A leucine, one place from the end of the target's chain, is the landmark of this site: a greasy side chain on a loop, where a binder can close around it. The target is a cupin from a Flavobacteriaceae bacterium, possibly a single domain of a larger protein, and the binder is an 84-residue minibinder.

Target sequence: MRNLLFLLCFGICSSLFAQAKAETVLETTKAWNGTSYKIPDNPSVLVLKIKIPTKDTLAWHQHPYFNVGYLLKGELKVETQKGETLLMKAGESLVELNEQWHRGINVGEEDIEIIVFYLKDKDSPITILQ

Starting binder: SIESMAKYAHMPLTPKQVEEYKKALIEALKRGEKLSKGDLKNLKNVLKKASPEEVEILKEILEKANLDEEVRKIVEEVVKEKEQ

Folding the sequences together gives this model.
Amino acid sequence: MRNLLFLLCFGICSSLFAQAKAETVLETTKAWNGTSYKIPDNPSVLVLKIKIPTKDTLAWHQHPYFNVGYLLKGELKVETQKGETLLMKAGESLVELNEQWHRGINVGEEDIEIIVFYLKDKDSPITILQ
Amino acid sequence: SIESMAKYAHMPLTPKQVEEYKKALIEALKRGEKLSKGDLKNLKNVLKKASPEEVEILKEILEKANLDEEVRKIVEEVVKEKEQ
Repeated sequence: MRNLLFLLCFGICSSLFAQAKAETVLETTKAWNGTSYKIPDNPSVLVLKIKIPTKDTLAWHQHPYFNVGYLLKGELKVETQKGETLLMKAGESLVELNEQWHRGINVGEEDIEIIVFYLKDKDSPITILQ
Repeated sequence: SIESMAKYAHMPLTPKQVEEYKKALIEALKRGEKLSKGDLKNLKNVLKKASPEEVEILKEILEKANLDEEVRKIVEEVVKEKEQ
């Protein structure tokens, strides 16, 4: 009886340990407004961690190629000059627009932190200002 | 003081940072510095934000600085547009 109880406790404890899991945050073939994204032929990769203070608005800009962001902290509104909008909260991801004027606005009470993965031509900018 | 333009090539900018980038571009033009592909792609749109005082500086740059032909054409176009 004592040895069986130890076996049951060990089995129960073993089954309580977490397993490796995967959660889909984003899976898409399109940018967040439903338009296509572009991949350069011989891409280089740039990863940025960007901080946007509360109440700040980024200038209107565009990107020539694919980029995907993951919002670590805060609340971000993204908008186009055509009135399209996306509201992002921490833990959400987006594929950003290519060759379309857009901007980000910190609409929350805390500084935004976002990590962004860019594909680019080796010598090209990732940001073109309006 | 002159800011490194490299930081402006790789990040989205606030309007204040666009102003700083404009000033850095004008200083680079004064010195006849070569512009990166990214700076060149942004040159016209950024210089269109020039103040009247900065337009006078751009005119001096056209007279005195050693500019690549492509850069010279862009600066000339901006000055012409701002004076109309």

That leucine is the target's Leu129. At the outset, the binder's Leu13, Val18, Tyr21 and Asn42 gather around it, while Asn42, Asn45 and Lys49 of helix 2 hydrogen-bond to the backbone of the target's tail. A binder loop lays His10 against the target's Leu46, and Pro12 against its Ile50 and Leu58.

Every structure and every effect on binding here comes from a computer model's assessment of the interface, not from measurement. Each round mutates the best binder so far, called the parent, and is compared with it.

## Round 1: positions 10, 12 and 21

What happens with His10Asn and Pro12Lys in the loop and Tyr21Pro in helix 1?

Result: The variant is predicted to bind far worse, and the parent stays. No reliable placement emerges, so we know only what is replaced: the side chains that rest on the target's Leu46, Ile50, Leu58 and Leu129. Proline may also disrupt the helix, but no single mutation can be blamed.

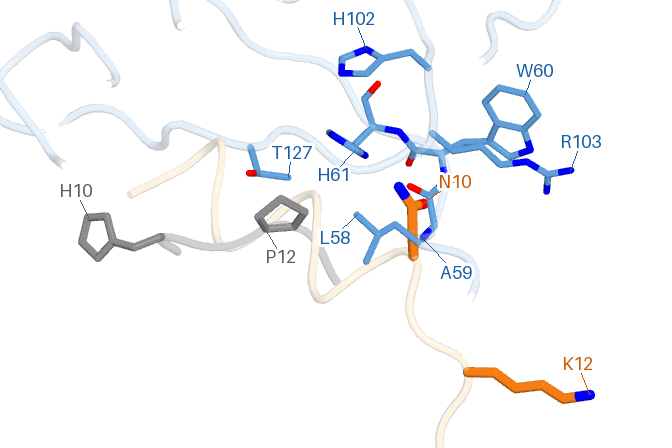
Pro12Lys and His10Asn, laid onto the parent's pose near the target's Leu58, His61 and Thr127, with old side chains gray, new ones orange and target residues blue. These views use one predicted model apiece and draw its polar contacts as dashes; a bond that most other predictions lack is treated as absent in the text.

## Round 2: positions 10, 12 and 15

How does the binder fare with His10Gln, Pro12Glu and, in helix 1, Pro15Glu?

Result: Computed binding goes up, and all three mutations pass into the new parent. Glu12 keeps the contact with the target's Ile50, reaches Tyr118, and hydrogen-bonds to His61, His63 and Tyr118. Where Pro15 only grazed the target, Glu15 lies against Ala59, makes a backbone hydrogen bond with Thr57 and forms a salt bridge with Arg103. Gln10 has a looser hold on Leu46 than histidine had. The acids look well matched to these polar partners, though this round cannot divide the credit.

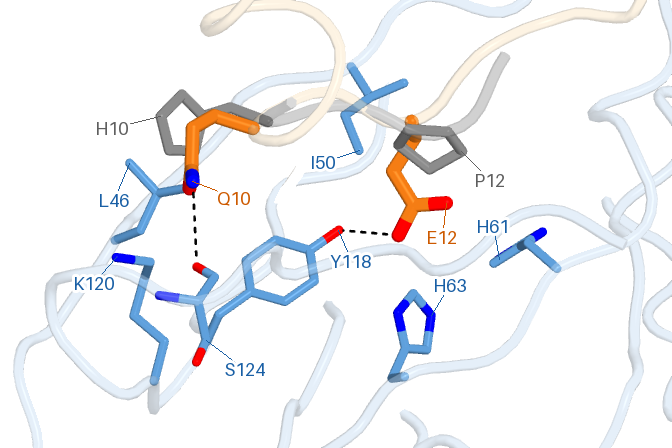
Pro12Glu and His10Gln with the target's Leu46, Ile50, His61, His63 and Tyr118.

## Round 3: positions 11, 12 and 16

What if Glu12Pro restores the proline, alongside Met11Gly and Lys16Glu?

Result: Predicted binding is about level, so the parent is kept. Pro12 trades the glutamate's hydrogen bonds for its old seat on the target's Ile50 and Leu58. Position 11 loses its backbone hydrogen bond to Thr127, Glu15 loses its own to Thr57, and position 16 has no lasting contact either way. Glu12 therefore seems dispensable, at least in this combination.

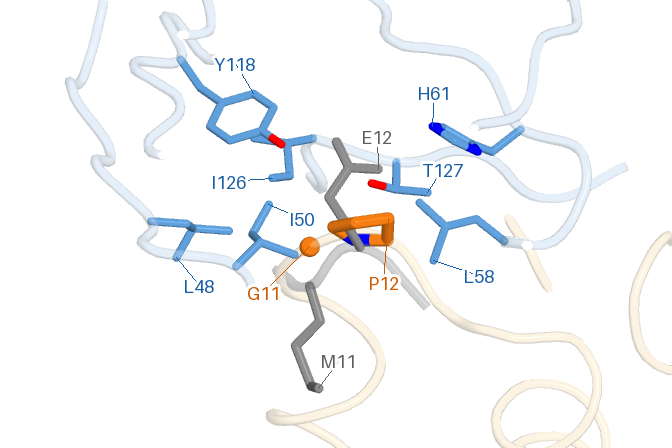
Glu12Pro and Met11Gly near the target's Ile50, Leu58, Tyr118 and Thr127.

## Round 4: position 15

What does reversing a charge with Glu15Lys do?

Result: It is predicted to impair binding and is dropped. The salt bridge to the target's Arg103 gives way to two positive charges close together, and the contacts with Thr57 and Ala59 go too. Lost attraction and added repulsion could both contribute.

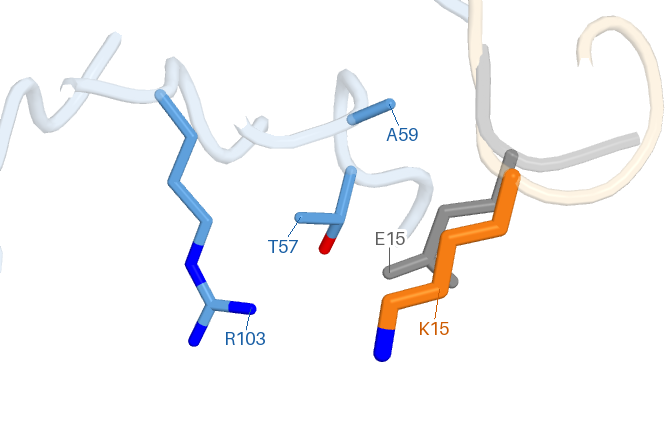
Glu15Lys beside the target's Thr57, Ala59 and Arg103.

## Round 5: position 42

In helix 2, how does Asn42Leu compare with the parent?

Result: It comes out far behind in the prediction and is set aside. Asparagine's amide hydrogen-bonds to the target's backbone at Thr127 and Leu129. Leucine is similar in size but cannot make those bonds, and it only brushes the two residues. The binder's Tyr21 also comes off Leu129, suggesting that the amide holds the tail in place for its neighbours.

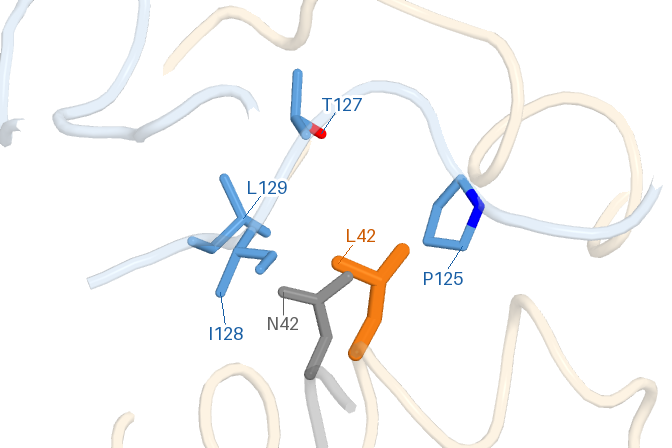
Asn42Leu alongside the target's Thr127, Ile128 and Leu129.

## Round 6: position 15

And what about Glu15His, which brings a mostly neutral ring?

Result: Computed binding goes down, and Glu15 stays. Histidine still rests on the target's Ala59, but the Arg103 salt bridge and the Thr57 backbone bond are gone. Taken with the lysine, this suggests that avoiding repulsion is not enough and that the negative charge itself helps.

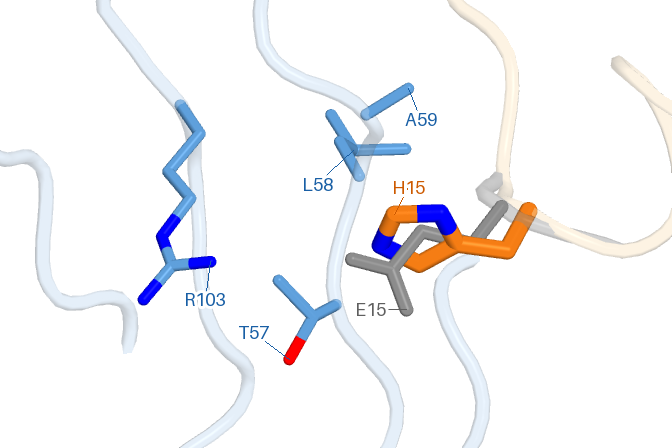
Glu15His near the target's Thr57, Ala59 and Arg103.

## Round 7: positions 15, 16 and 45

Where do Glu15Ala and Lys16Trp in helix 1, with Asn45Arg in helix 2, leave us?

Result: Together they are predicted to diminish binding sharply, and none is kept. The model cannot place this binder with confidence. Alanine removes the partner of the target's Arg103, and arginine replaces an amide that bonds to Leu129's backbone and touches Gln130. Either could matter, as could the bulky tryptophan at a position with no regular target contact.

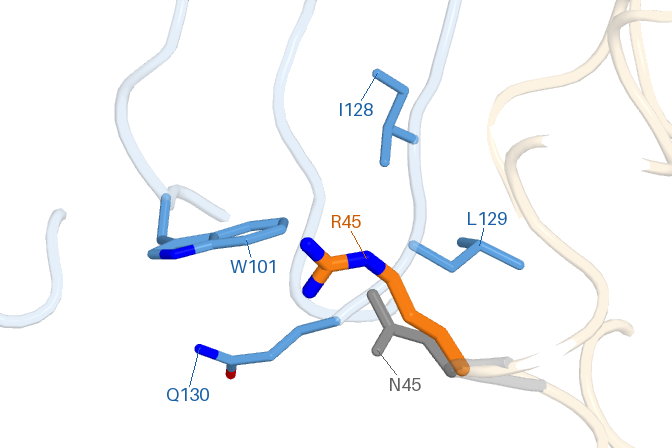
Asn45Arg with the target's Trp101, Leu129 and Gln130.

## Round 8: positions 13, 24 and 38

What comes of adding bulk through Leu13Phe, Ala24Leu and Gly38Ala?

Result: The prediction hardly moves, and the parent stands. Phe13 preserves the backbone hydrogen bond to the target's Ala59 and the contact with Leu129, and adds one with Thr127. Ala38 settles on Pro125, which glycine only skimmed, while position 24 stays clear of the target. There appears to be room here, but filling it brings no net gain.

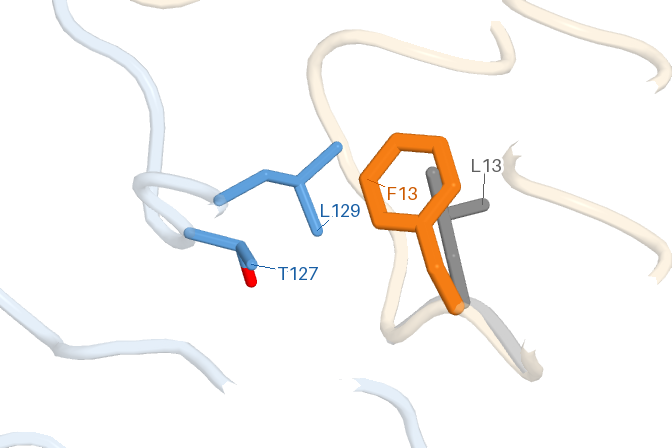
Leu13Phe beside the target's Thr127 and Leu129.

## Round 9: position 13

What about a smaller side chain in the same loop position, Leu13Val?

Result: This variant is predicted to bind worse and is discarded. Valine keeps both the backbone bond to the target's Ala59 and the contact with Leu129, so the contacts do not explain the drop. Perhaps a short side chain that branches next to the backbone fits less well than leucine or phenylalanine.

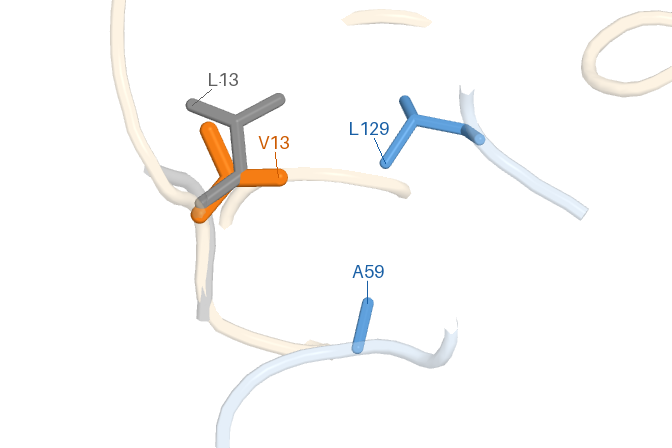
Leu13Val with the target's Ala59 and Leu129.

## Round 10: position 11

How does the loop respond to Met11Pro?

Result: Computed binding falls, so methionine remains. Proline touches the target's Leu48, Ile50, Tyr118 and Ile126, but the backbone bond to Thr127 disappears and the binder's Glu12 no longer lies against Tyr118. Glycine also lost that bond in round 3 without a net penalty, so proline's rigidity may be the larger problem.

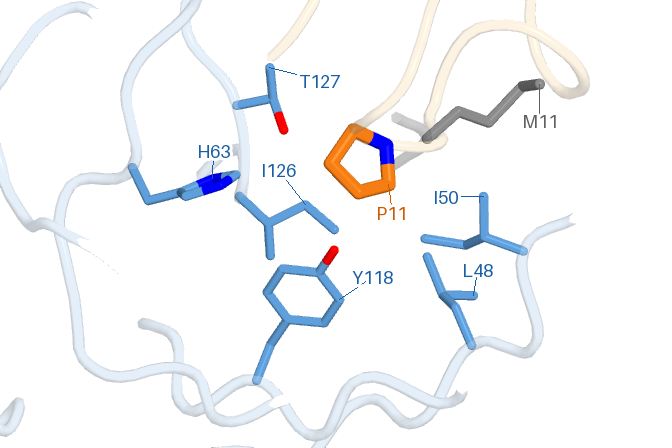
Met11Pro among the target's Leu48, Ile50, Tyr118, Ile126 and Thr127.

## Round 11: position 10

What follows from Gln10Asp, one step further back along the loop?

Result: The mutation is predicted to boost binding, and the variant becomes the parent. Glutamine made only glancing contacts, whereas aspartate sits on the target's Leu46 and forms a salt bridge with Lys120. The binder's Glu15 also closes up against Thr57. A short acid seems to put its charge just where the lysine can meet it.

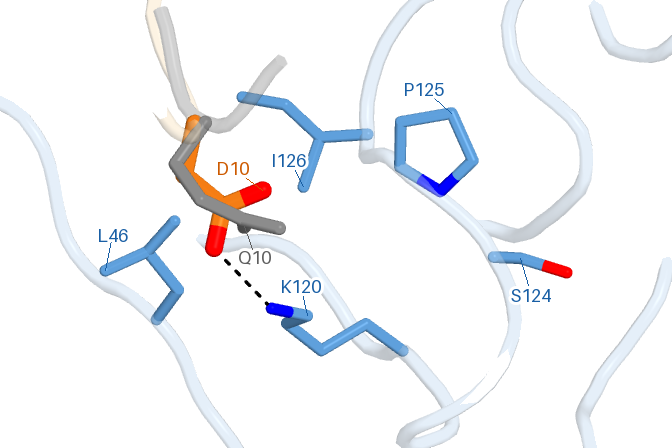
Gln10Asp near the target's Leu46, Lys120 and Ser124.

## Round 12: positions 10, 12 and 42

What is the combined effect of Asp10Glu, Glu12Leu and Asn42Glu?

Result: Predicted binding drops steeply, and the parent is unchanged. With no trustworthy pose, we can only reason from the chemistry. The acid facing the target's Lys120 gets longer, leucine cannot hydrogen-bond to His61, His63 or Tyr118, and a charged glutamate cannot donate hydrogen bonds to the tail as Asn42 does. Round 5 makes position 42 a suspect, without isolating it here.

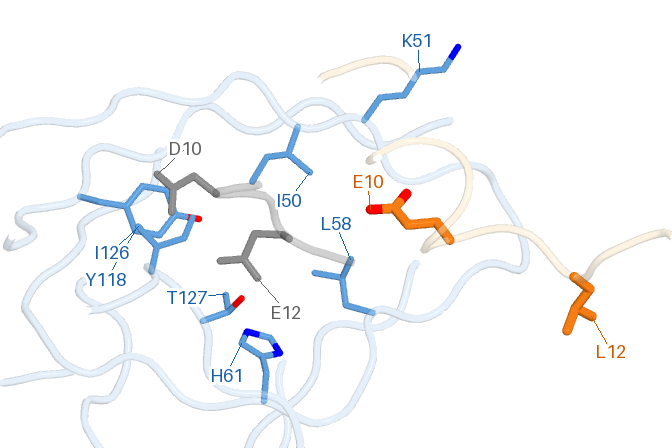
Glu12Leu and Asp10Glu, laid onto the parent's pose near the target's Ile50, Leu58, His61 and Tyr118.

## Round 13: position 41

How does a large aromatic ring do in helix 2, with Lys41Trp?

Result: It comes out behind in the prediction and is not retained. In this parent, lysine hydrogen-bonds to the target's Ser124 and rests on Pro125. Tryptophan spreads over Ser124, Pro125 and Ile128 but gives up the hydrogen bond, and the binder's Glu15 eases away from Thr57. The broader contact apparently fails to make up for those losses.

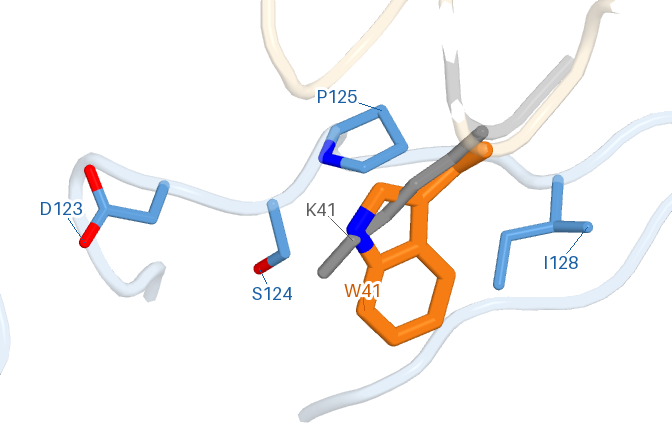
Lys41Trp beside the target's Ser124, Pro125 and Ile128.

## Round 14: positions 13, 14 and 49

What do three conservative-looking swaps, Leu13Ile, Thr14Val and Lys49Arg, add up to?

Result: The trio is predicted to bind much worse and is left behind. No dependable complex is obtained. In the parent, Leu13's backbone bonds to the target's Ala59, Thr14 touches Asp56, and Lys49 bonds to the backbone of Gln130. Isoleucine branches next to the backbone, as the valine of round 9 does, and Val14 lacks threonine's hydroxyl, but their separate effects are unknown.

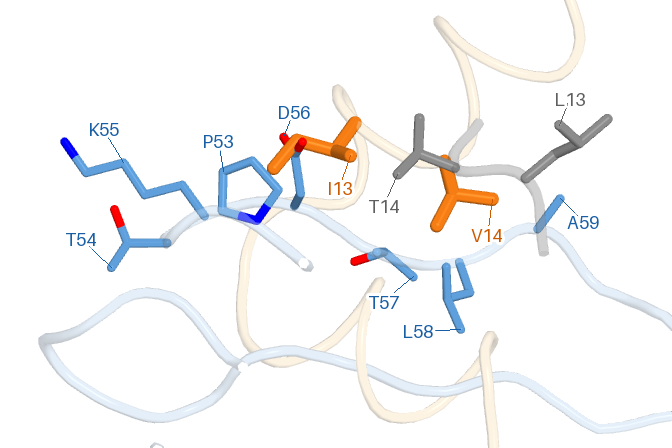
Thr14Val and Leu13Ile, laid onto the parent's pose near the target's Asp56, Thr57 and Ala59.

## Round 15: position 14

What does Thr14Ile do on its own?

Result: It is predicted to impair binding severely, so threonine stays. The binder adopts a different pose, with Ile14 on the target's Thr127 and Leu129 instead of Asp56. A threonine just before a helix often caps it through its hydroxyl. Losing such a cap could unsettle this junction, which would fit the previous round as well.

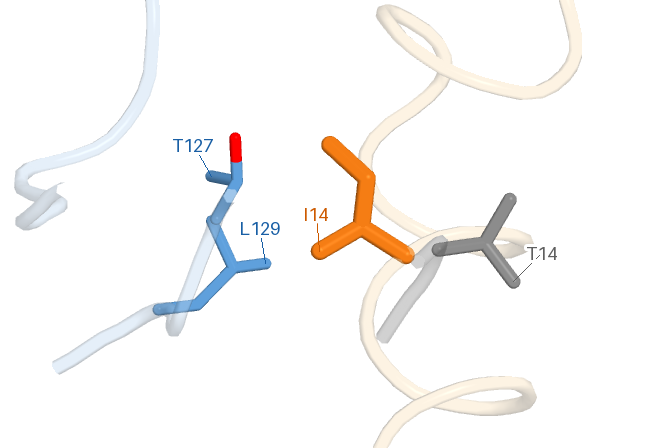
Thr14Ile with the target's Thr127 and Leu129, the parent laid onto the new pose.

## Round 16: position 5

What happens with Met5Leu, in a loop near the start of the binder?

Result: The variant comes out ahead in the prediction and takes over as parent. Neither methionine nor leucine keeps up any contact with the target, so the interface offers no explanation. An effect on the binder's own conformation is possible, but that is conjecture.

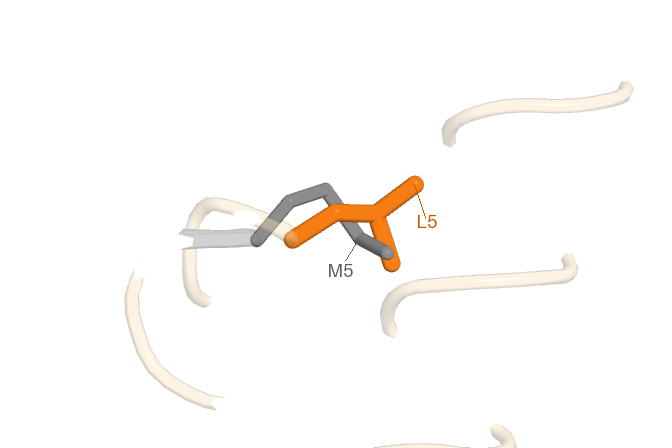
Met5Leu, with no target residue near enough to be drawn.

## Round 17: position 42

How does a polar ring compare with an amide in Asn42His?

Result: Computed binding goes down a long way, and Asn42 is kept. Histidine touches the target's Pro125 and Leu129 but makes neither backbone hydrogen bond. Elsewhere, the binder's Tyr21 leaves Leu129, Asn45 leaves Gln130, and Glu12 leaves Leu58. Polarity alone seems insufficient: the site probably needs asparagine's particular reach and geometry.

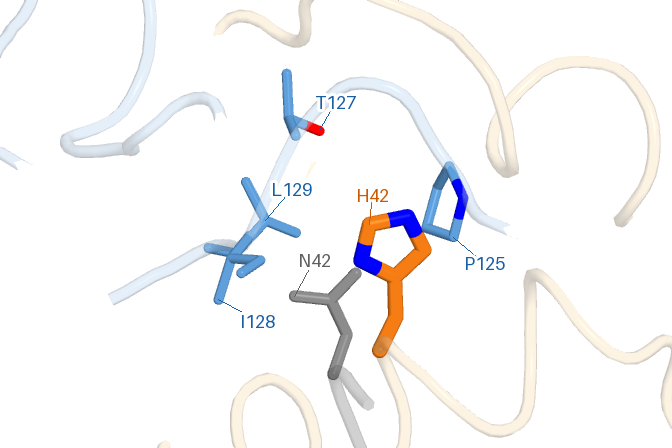
Asn42His alongside the target's Pro125, Thr127 and Leu129.

## Round 18: position 37

What does removing a charge from helix 2 with Lys37Met do?

Result: Predicted binding is essentially unchanged, and the parent carries on. Methionine still lies against the target's Asp123 but cannot form lysine's salt bridge. That pairing seems to contribute little, perhaps because water competes for the charges.

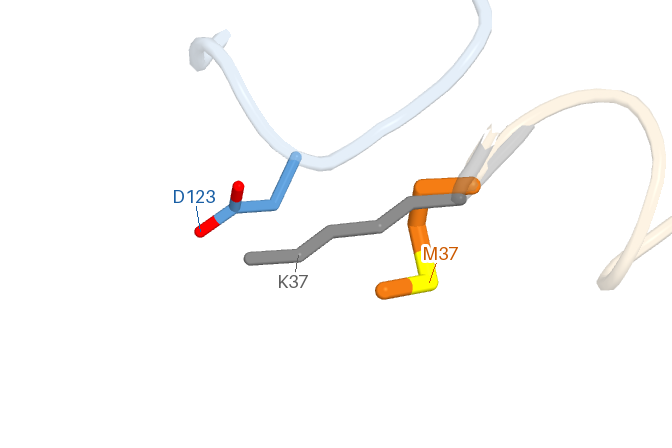
Lys37Met next to the target's Asp123.

## Round 19: positions 10, 16 and 41

How do Asp10Glu, Lys16Pro and Lys41Arg fare together?

Result: They are predicted to diminish binding and are not adopted. Glu10 stays on the target's Leu46 but misses the salt bridge to Lys120. Arg41 contacts Ile128 instead of Pro125, and position 16 still has no persistent contact. The salt bridges from the binder's Glu15 to Arg103 and Lys37 to Asp123 vanish too. Keeping a charge evidently need not keep its pairing, though the blame cannot be assigned to one mutation.

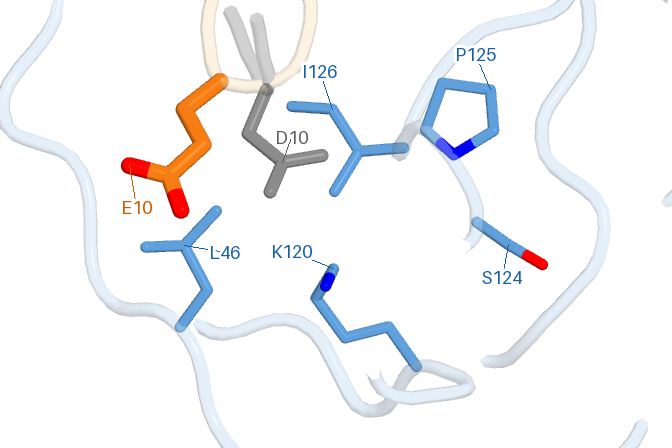
Asp10Glu near the target's Leu46, Lys120 and Ser124.

## The design and its target

The best design overall is the parent from round 16. It differs from the start by Met5Leu, His10Asp, Pro12Glu and Pro15Glu, and is predicted to bind far better, with a confidently modelled interface.

Final binder: SIESLAKYADMELTEKQVEEYKKALIEALKRGEKLSKGDLKNLKNVLKKASPEEVEILKEILEKANLDEEVRKIVEEVVKEKEQ

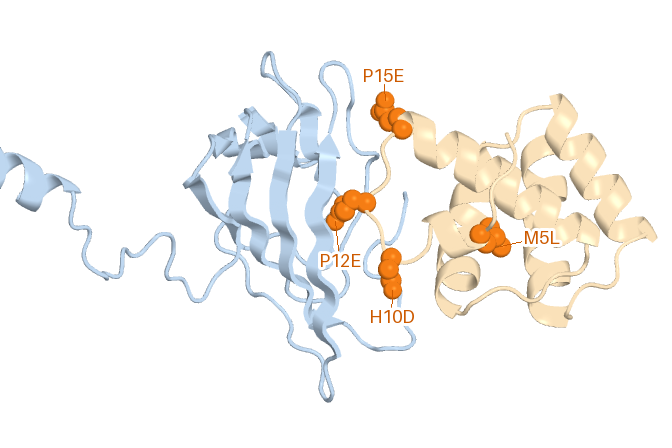
The whole final complex, with the target pale blue, the binder pale orange and the side chains that differ from the start as orange spheres.

So what does this target want? At its tail, the predictions favor a small amide that bonds to the backbone. The binder's Asn42 fills that role, and every variant that replaces it falls far behind. Val18, Tyr21 and Val46 supply a hydrophobic surround for the target's Leu129, while Asn45 and Lys49 add further backbone bonds, although none of these five is tested alone.

Opposite the target's Lys120 and Arg103, the predictions favor acids: a short aspartate at binder position 10 and a glutamate at 15. Glu12 suits the target's His61 and Tyr118, but proline is tolerated there in combination, and the charge at position 37 appears optional. The model also prefers leucine, or possibly phenylalanine, at 13, threonine at 14, lysine at 41 and, for reasons unclear, leucine at 5.

The predictions argue against a positive charge facing Arg103, proline at 11, valine at 13 and a purely hydrophobic side chain at 14. Above all, they discourage giving up a well-placed hydrogen bond at 42 for a side chain that merely fills the space.